# Shaping a minibinder for a DUF1287 protein

Our target is a DUF1287 domain-containing protein from an unclassified Mesorhizobium. The site is a patch of strands bearing aliphatic and aromatic side chains, bordered by loops.

Here is the target: MRTSTTAGCPISPCSSNGGGASLAVSDDPADYQPGDLVTQMLPGNLTHIAIVSTNRSTEAPERPLVIHNIGRGAREEDTLFVFRRTGHFRFAPA

And here is our starting binder, 64 residues with three helices: SEEEKRRAIGILIDQLKKTEREISDKENKRMIRTYISTLKRMRRERPEAFPEELAEALKKGANI

The two are predicted to dock like this:
Amino acid sequence: MRTSTTAGCPISPCSSNGGGASLAVSDDPADYQPGDLVTQMLPGNLTHIAIVSTNRSTEAPERPLVIHNIGRGAREEDTLFVFRRTGHFRFAPA
Amino acid sequence: SEEEKRRAIGILIDQLKKTEREISDKENKRMIRTYISTLKRMRRERPEAFPEELAEALKKGANI
């Protein structure tokens, strides 16, 4: 639904994203909130999911860390902008 | 389909539970527990609201 038909249609569910929303894949760190899910493309054409952390990078405090597991258990790392982002999602608390 | 989205939500919930157990930061744990509750409610009440692109990624074996 969301991917290829991006026109404003009068009865499209795109205007009602209360339970779950696809958000813009942004290059601006400020557009990412704790709890957001981000899909990323790892080397080898592998899609991975990261969770935006409540903590921020010590190197660059404007960047949030992400929580992910790429083979070594859950890790909190400054990799939100290291891998190519392919999707950004937010689930609003009830 | 609705059933596929329910399944995808279930996969995500299981991964969030595992992630929550593996981390130690209290604020992140609380955040994850809240998201699990939200997802459980969505799976029960409005599975069609789950983003199709994310459901496809989870179906293909993407994980946290």

Every structure and binding effect we discuss comes from computer prediction, with no laboratory measurement behind it. A script chooses the mutations and applies them to the current lead, our best design so far. Residues are the binder's unless I assign them to the target.

## F50D/L54F

Loop residue Phe50 rests on target Phe91, and Leu54 in helix 3 meets target Ile49, Phe89 and Phe91. With F50D/L54F, predicted binding worsens sharply. Phe54 still reaches both target rings, but Asp50 has no lasting contact and the binder shifts. A carboxylate probably makes a poor partner for this oily surface.

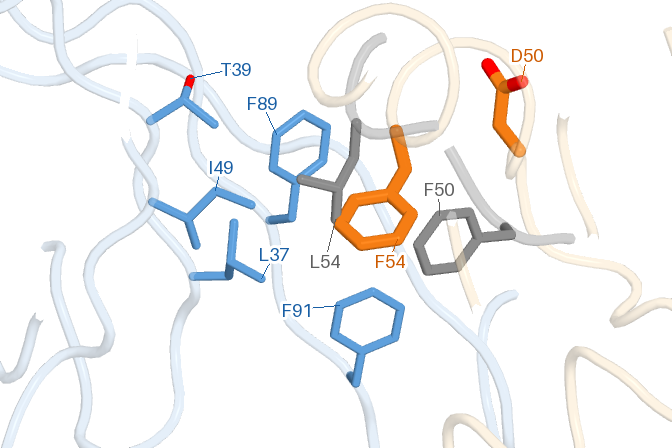
L54F and F50D near target Phe89 and Phe91, with old side chains gray, new ones orange and target residues blue. Here and below, any dashes link polar atoms that lie close in one sampled model; the text goes by what most predictions agree on, which may be fewer bonds.

## K17E/E27K/E52K

Of these three helical positions, only Glu27 touches the target, at Thr54. The variant is predicted to bind more tightly than the current lead, so we carry all three mutations forward. Lys27 keeps the same partner. Altered charge balance may help, but the contacts don't explain the gain.

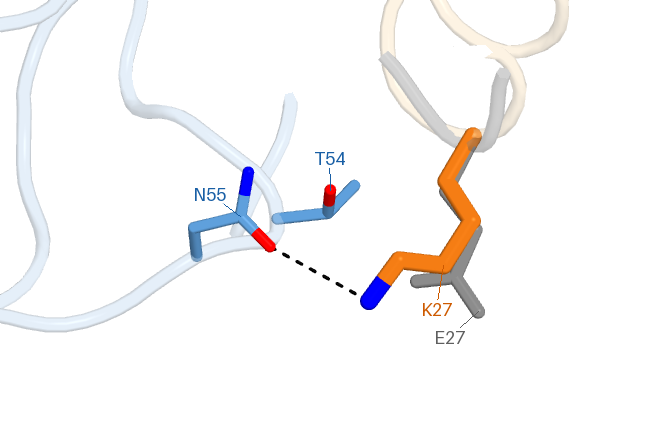
E27K beside target Thr54 and Asn55.

## T19D/M31K/A57T

Thr19 in helix 1 grazes target Ile51, Ile67 and Ala74, Met31 in helix 2 covers target Pro34 and Gly35, and Ala57 has no steady partner. If we apply these mutations, expected binding falls steeply. No reliable bound arrangement emerges, so I can only suggest that new charges near nonpolar surface are costly.

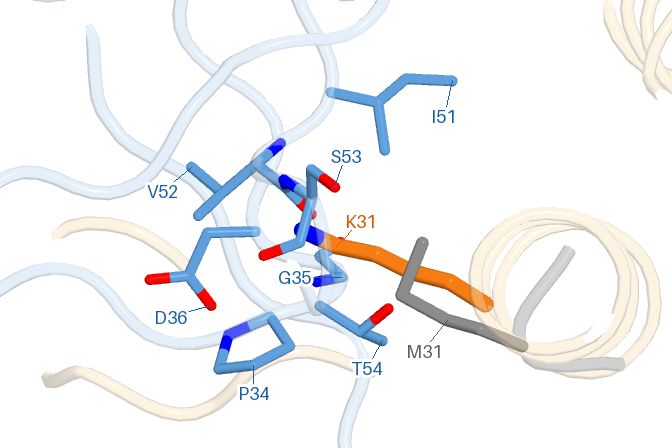
M31K, overlaid on the earlier pose, near target Pro34 and Gly35.

## F50Y/L58N

Phe50 lies against target Phe91, and Leu58 in helix 3 against target Ile49. In the prediction, this design underperforms the current lead. Tyr50 keeps its contact, while Asn58 hardly reaches its partner. Thinner hydrophobic packing is a plausible cause, though the added hydroxyl could also matter.

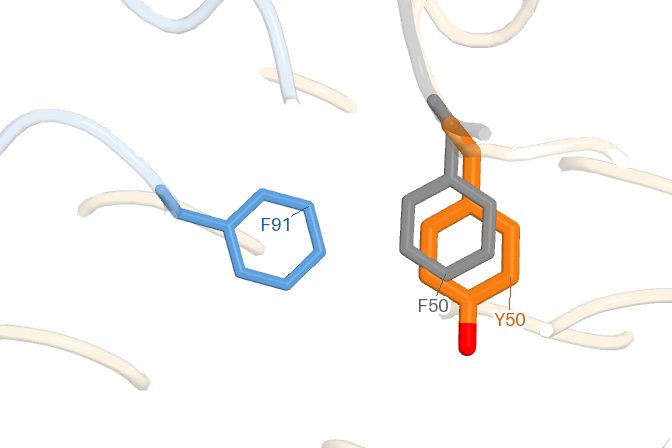
F50Y beside target Phe91.

## T19D/R46N/I64L

Thr19 makes only glancing contacts, Arg46 has none that last, and terminal Ile64 sits on target Ile49 and Ile51. Here modelled binding worsens. Asp19 meets target Ala74, and Leu64 moves to target Asn69, which may loosen the tail's hold on the strands.

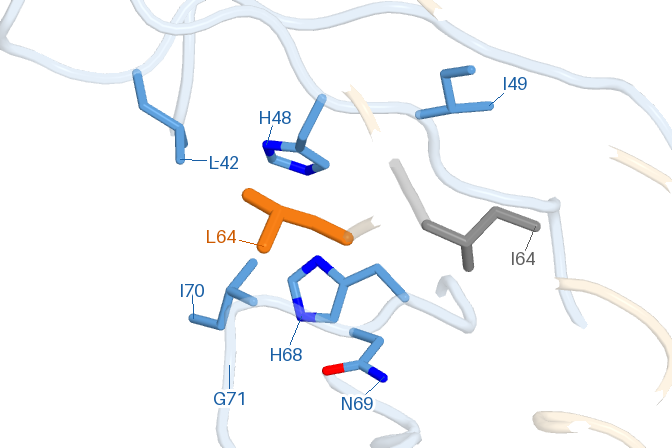
I64L near target Ile49 and Asn69.

## L39K/A62I

Leu39 in helix 2 touches target Phe91, and Ala62 in the tail touches target Thr47 and Ile49. This complex is predicted to be about as tight as the current lead's, so we keep the lead. Lys39 retains its contact, perhaps through its hydrocarbon stem. Ile62 only skims target Thr47, but a new backbone hydrogen bond between Ala49 and target Gly20 may compensate.

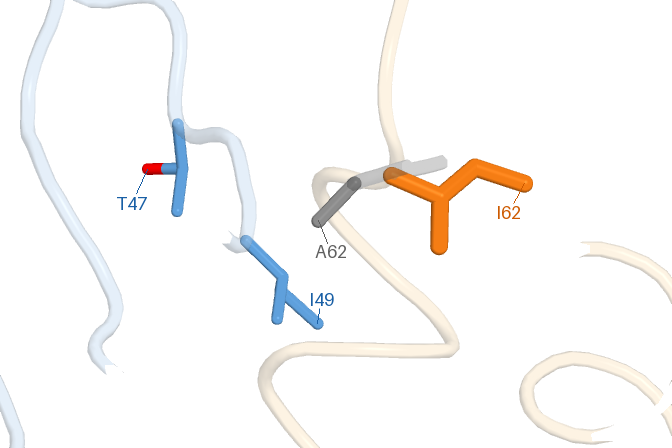
A62I beside target Thr47 and Ile49.

## M31N/T38Q/M42V

Along helix 2, Met31 covers target Pro34 and Gly35, Thr38 brushes target Phe91 and Pro93, and Met42 meets target Phe91. Make these mutations, and computed binding goes down. Gln38 hydrogen-bonds to the backbone of target Ala92, but Asn31 makes only faint contacts and Val42 meets target Gly19 instead. The lost packing may outweigh the new bond.

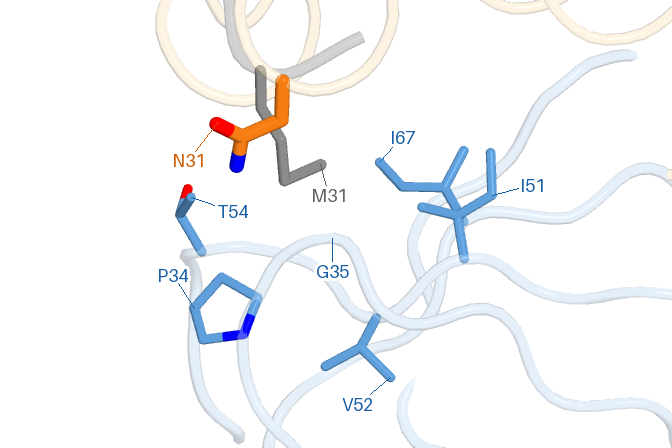
M31N near target Pro34, Gly35 and Thr54.

## L39V/A49P/P51A

Leu39 contacts target Phe91. In the following loop, Ala49 has no steady partner, while Pro51 nestles against target Phe89 and Phe91. The design falls far behind the current lead in predicted binding. Val39 keeps its contact, but neither Pro49 nor Ala51 holds one. The ring of Pro51 may supply both packing and loop shape.

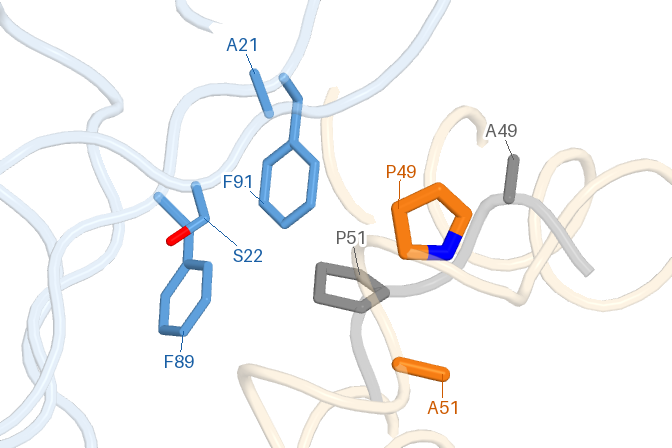
P51A and A49P near target Phe89 and Phe91.

## K18Y/P51L/I64N

Lys18 grazes target Asn69, Pro51 meets both target phenylalanines, and Ile64 covers target Ile49 and Ile51. The consequence is much weaker predicted binding. Tyr18 and Leu51 find no stable partners, and Asn64 merely brushes target Asn45. Two hydrophobic anchors seem to go at once.

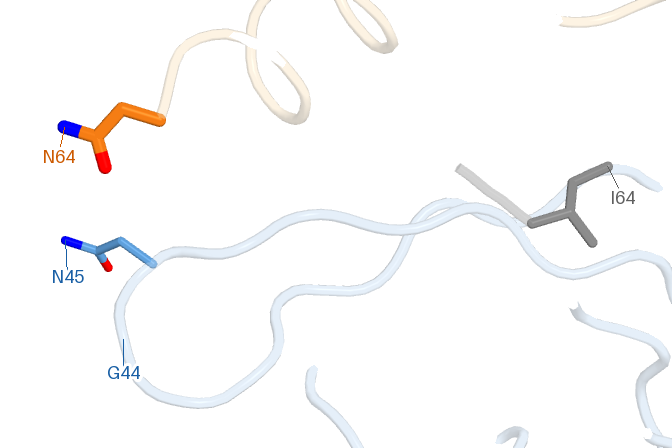
I64N near target Gly44 and Asn45, with the old binder overlaid on the new pose.

## M31Y/P51F

Met31 lies over target Pro34 and Gly35, and Pro51 over the target's aromatic pair. The modelled complex is far weaker than the current lead's. Tyr31 keeps those partners, but Phe51 disengages and the binder shifts. Hydrophobic bulk apparently cannot replace proline's shape, although Tyr31 may share the blame.

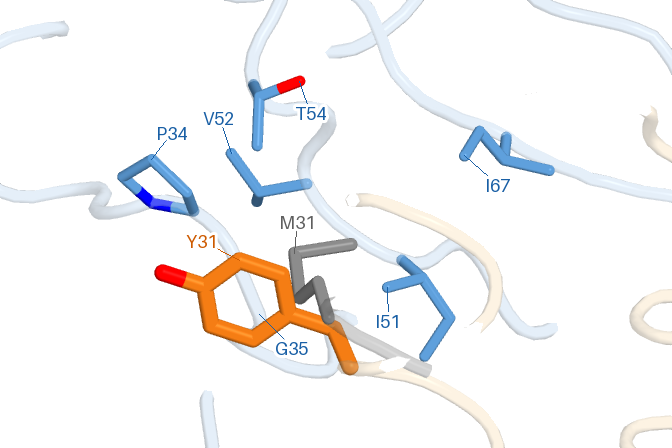
M31Y near target Pro34, Gly35 and Thr54.

## T38V/F50W

Thr38 skims target Phe91 and Pro93, and Phe50 leans on target Phe91. If we mutate both, expected binding drops. Val38 settles on target Pro93 and Trp50 keeps the aromatic contact, while Leu12 loses target Leu37. These contacts offer no clear explanation.

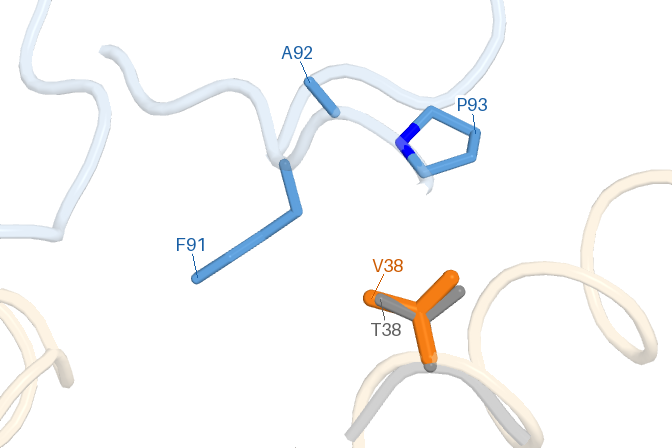
T38V beside target Phe91, Ala92 and Pro93.

## L16Y/M31F/Y35W

Leu16 in helix 1 touches target Ile51, and Met31 touches target Pro34 and Gly35. Tyr35 in helix 2 contacts target Gly35, Leu37 and Phe91, hydrogen-bonding to the backbone of the first and last. This design is predicted to underperform the current lead. All three new rings make contact, but Trp35 lacks those bonds. The added bulk may simply fit less well.

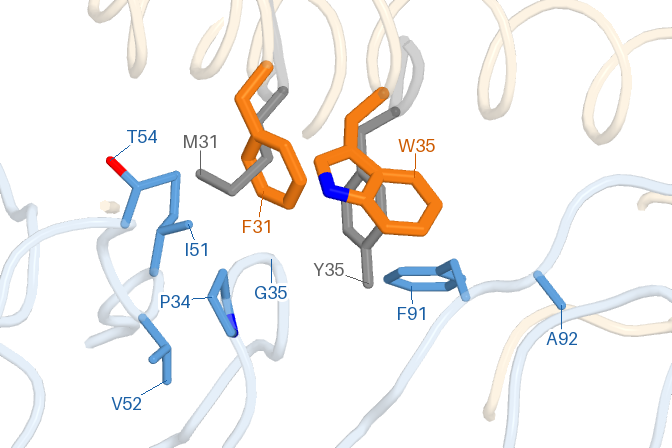
Y35W and M31F near target Pro34, Gly35 and Phe91.

## R21K/K27E/I64L

Arg21 has no steady partner, Lys27 meets target Thr54, and Ile64 meets target Ile49 and Ile51. With these mutations, computed binding worsens. Lys21 stays free, the other two keep their partners, and Leu64 adds a backbone hydrogen bond with target Asn69. The cost might lie in the charge reversal, leucine's shape, or Glu22 losing its packing against target Ala74.

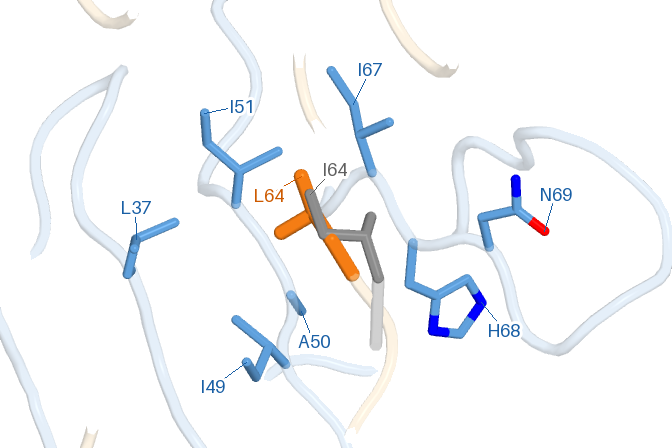
I64L near target Ile49, Ile51 and Asn69.

## L54Y/N63F

Leu54 sits against target Phe89 and Phe91, while Asn63 pairs its backbone with target Ile49. The variant is predicted to bind far less tightly than the current lead. Tyr54 hydrogen-bonds to the backbone of target Phe89 but leaves target Phe91. Phe63 trades backbone pairing for packing, and Ile64 loses both partners. The larger rings probably disturb both patches.

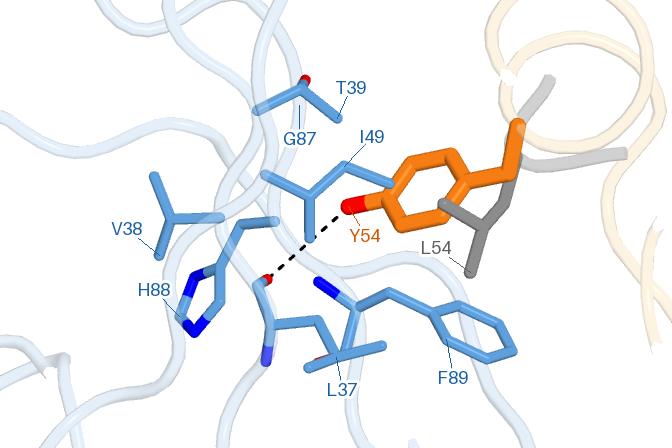
L54Y near target Leu37, Ile49 and Phe89.

## I11Q/Y35T

Ile11 in helix 1 has no lasting contact, whereas Tyr35 offers packing and hydrogen bonds to target Gly35 and Phe91. If we apply this pair, predicted binding rises greatly, and the design becomes the current lead. Gln11 stays off the target, Thr35 just grazes target Gly35, and Ile32 now reaches target Ile51. A smaller residue may let helix 2 seat better, though we cannot separate the two mutations.

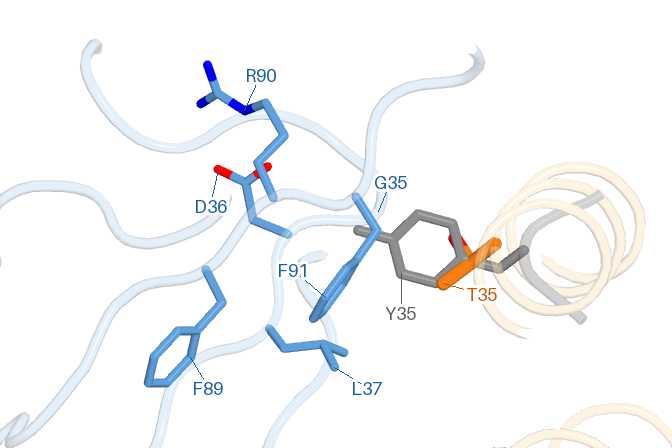
Y35T near target Gly35, Leu37 and Phe91.

## E48R/F50Y/L54V

Loop residue Glu48 has no steady partner, Phe50 touches target Phe91, and Leu54 touches both target rings. In modelled binding, this design trails the current lead by a wide margin. Arg48 stays free, Tyr50 scarcely reaches target Phe91, and Val54 retains only target Phe89. The aromatic patch is probably less well covered.

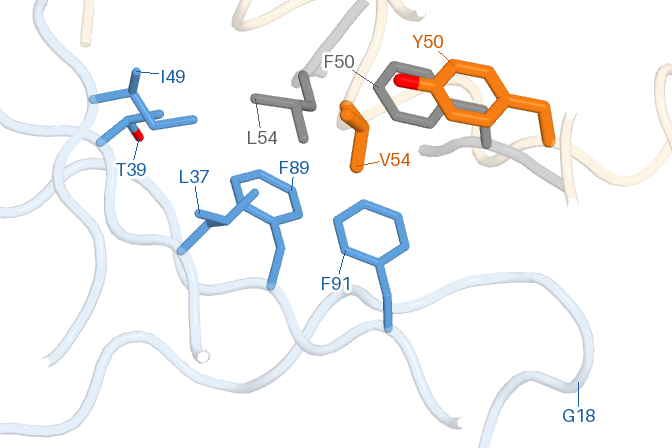
L54V and F50Y near target Phe89 and Phe91.

## E22L/L39Y/P51L

Glu22 in helix 1 hydrogen-bonds to the backbone of target Ala74, Leu39 meets target Phe91, and Pro51 meets target Ala21, Phe89 and Phe91. Here predicted binding worsens greatly. Leu22 packs without the bond, Tyr39 keeps its partner, Leu51 comes away, and the binder shifts. Losing proline is again a likely contributor.

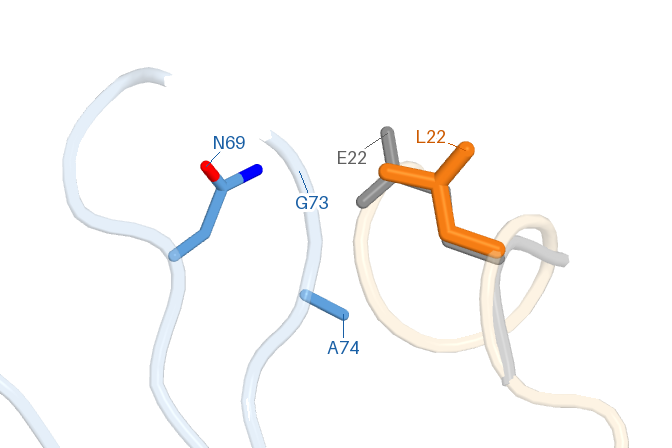
E22L beside target Gly73 and Ala74.

## F50D/I64L

Phe50 covers target Phe91, and Ile64 covers target Ile49 and Ile51. The computed complex is much weaker than the current lead's. Asp50 disengages. Leu64 bonds to the backbone of target Asn69 but loses target Ile51, as do Leu16 and Ile32. The lost nonpolar packing likely dominates.

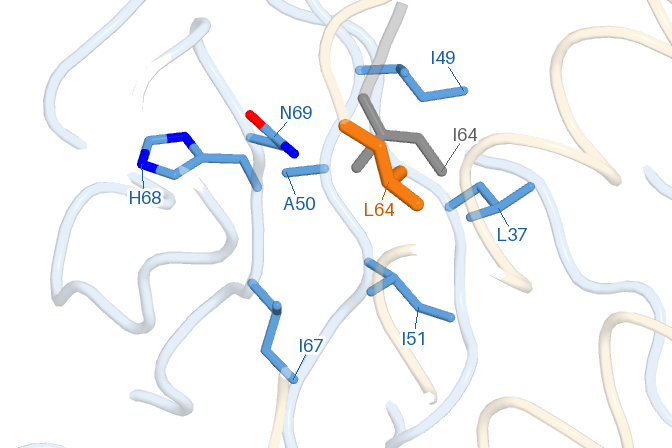
I64L near target Ile49, Ala50 and Asn69.

## L39Y/A49I/L58M

Leu39 touches target Phe91, Ala49 skims target Gly18 through Gly20, and Leu58 rests on target Ile49. The design is expected to underperform the current lead. Tyr39 and the binder's new Ile49 both contact target Phe91, perhaps displacing Phe50, which loses that contact. Met58 only brushes its partner.

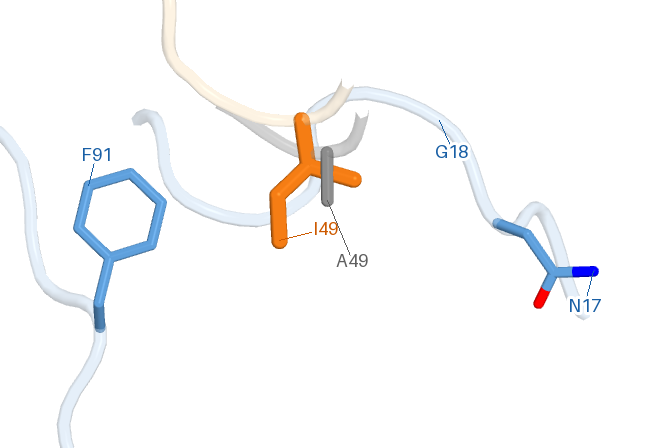
A49I near target Gly18 and Phe91.

## What this target wants

Our best design combines K17E/E27K/E52K with I11Q/Y35T. It has a confidently modelled interface and is predicted to bind far better than the start.

Its sequence is: SEEEKRRAIGQLIDQLEKTEREISDKKNKRMIRTTISTLKRMRRERPEAFPKELAEALKKGANI

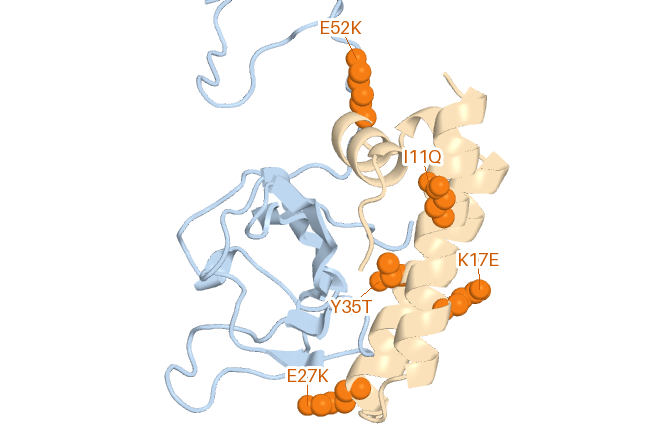
The final complex, with the target pale blue, the binder pale orange and mutated side chains as orange spheres.

So what should you take away? The predictions favor closely fitted nonpolar side chains on target Phe89 and Phe91, especially Phe50, Pro51 and Leu54, supported by Leu39 and Met42. They also favor aliphatic cover for target Ile49 and Ile51, from Leu16, Ile32, Leu58 and Ile64, and methionine at position 31.

Around that core, the final model keeps polar links: Glu22 to target Ala74, Asn28 to target Ser53, Thr54 and Glu76, and the backbone of Asn63 to target Ile49. A small Thr35 and a positive Lys27 each accompany a predicted gain, though neither is tested alone.

Since mutations always come in groups, the warnings are inferences too. The predictions disfavor replacing Pro51, putting aspartate at position 50, resizing Leu54 and pulling the tail off the strands. And they give us little reason to trade snug packing for an extra hydrogen bond.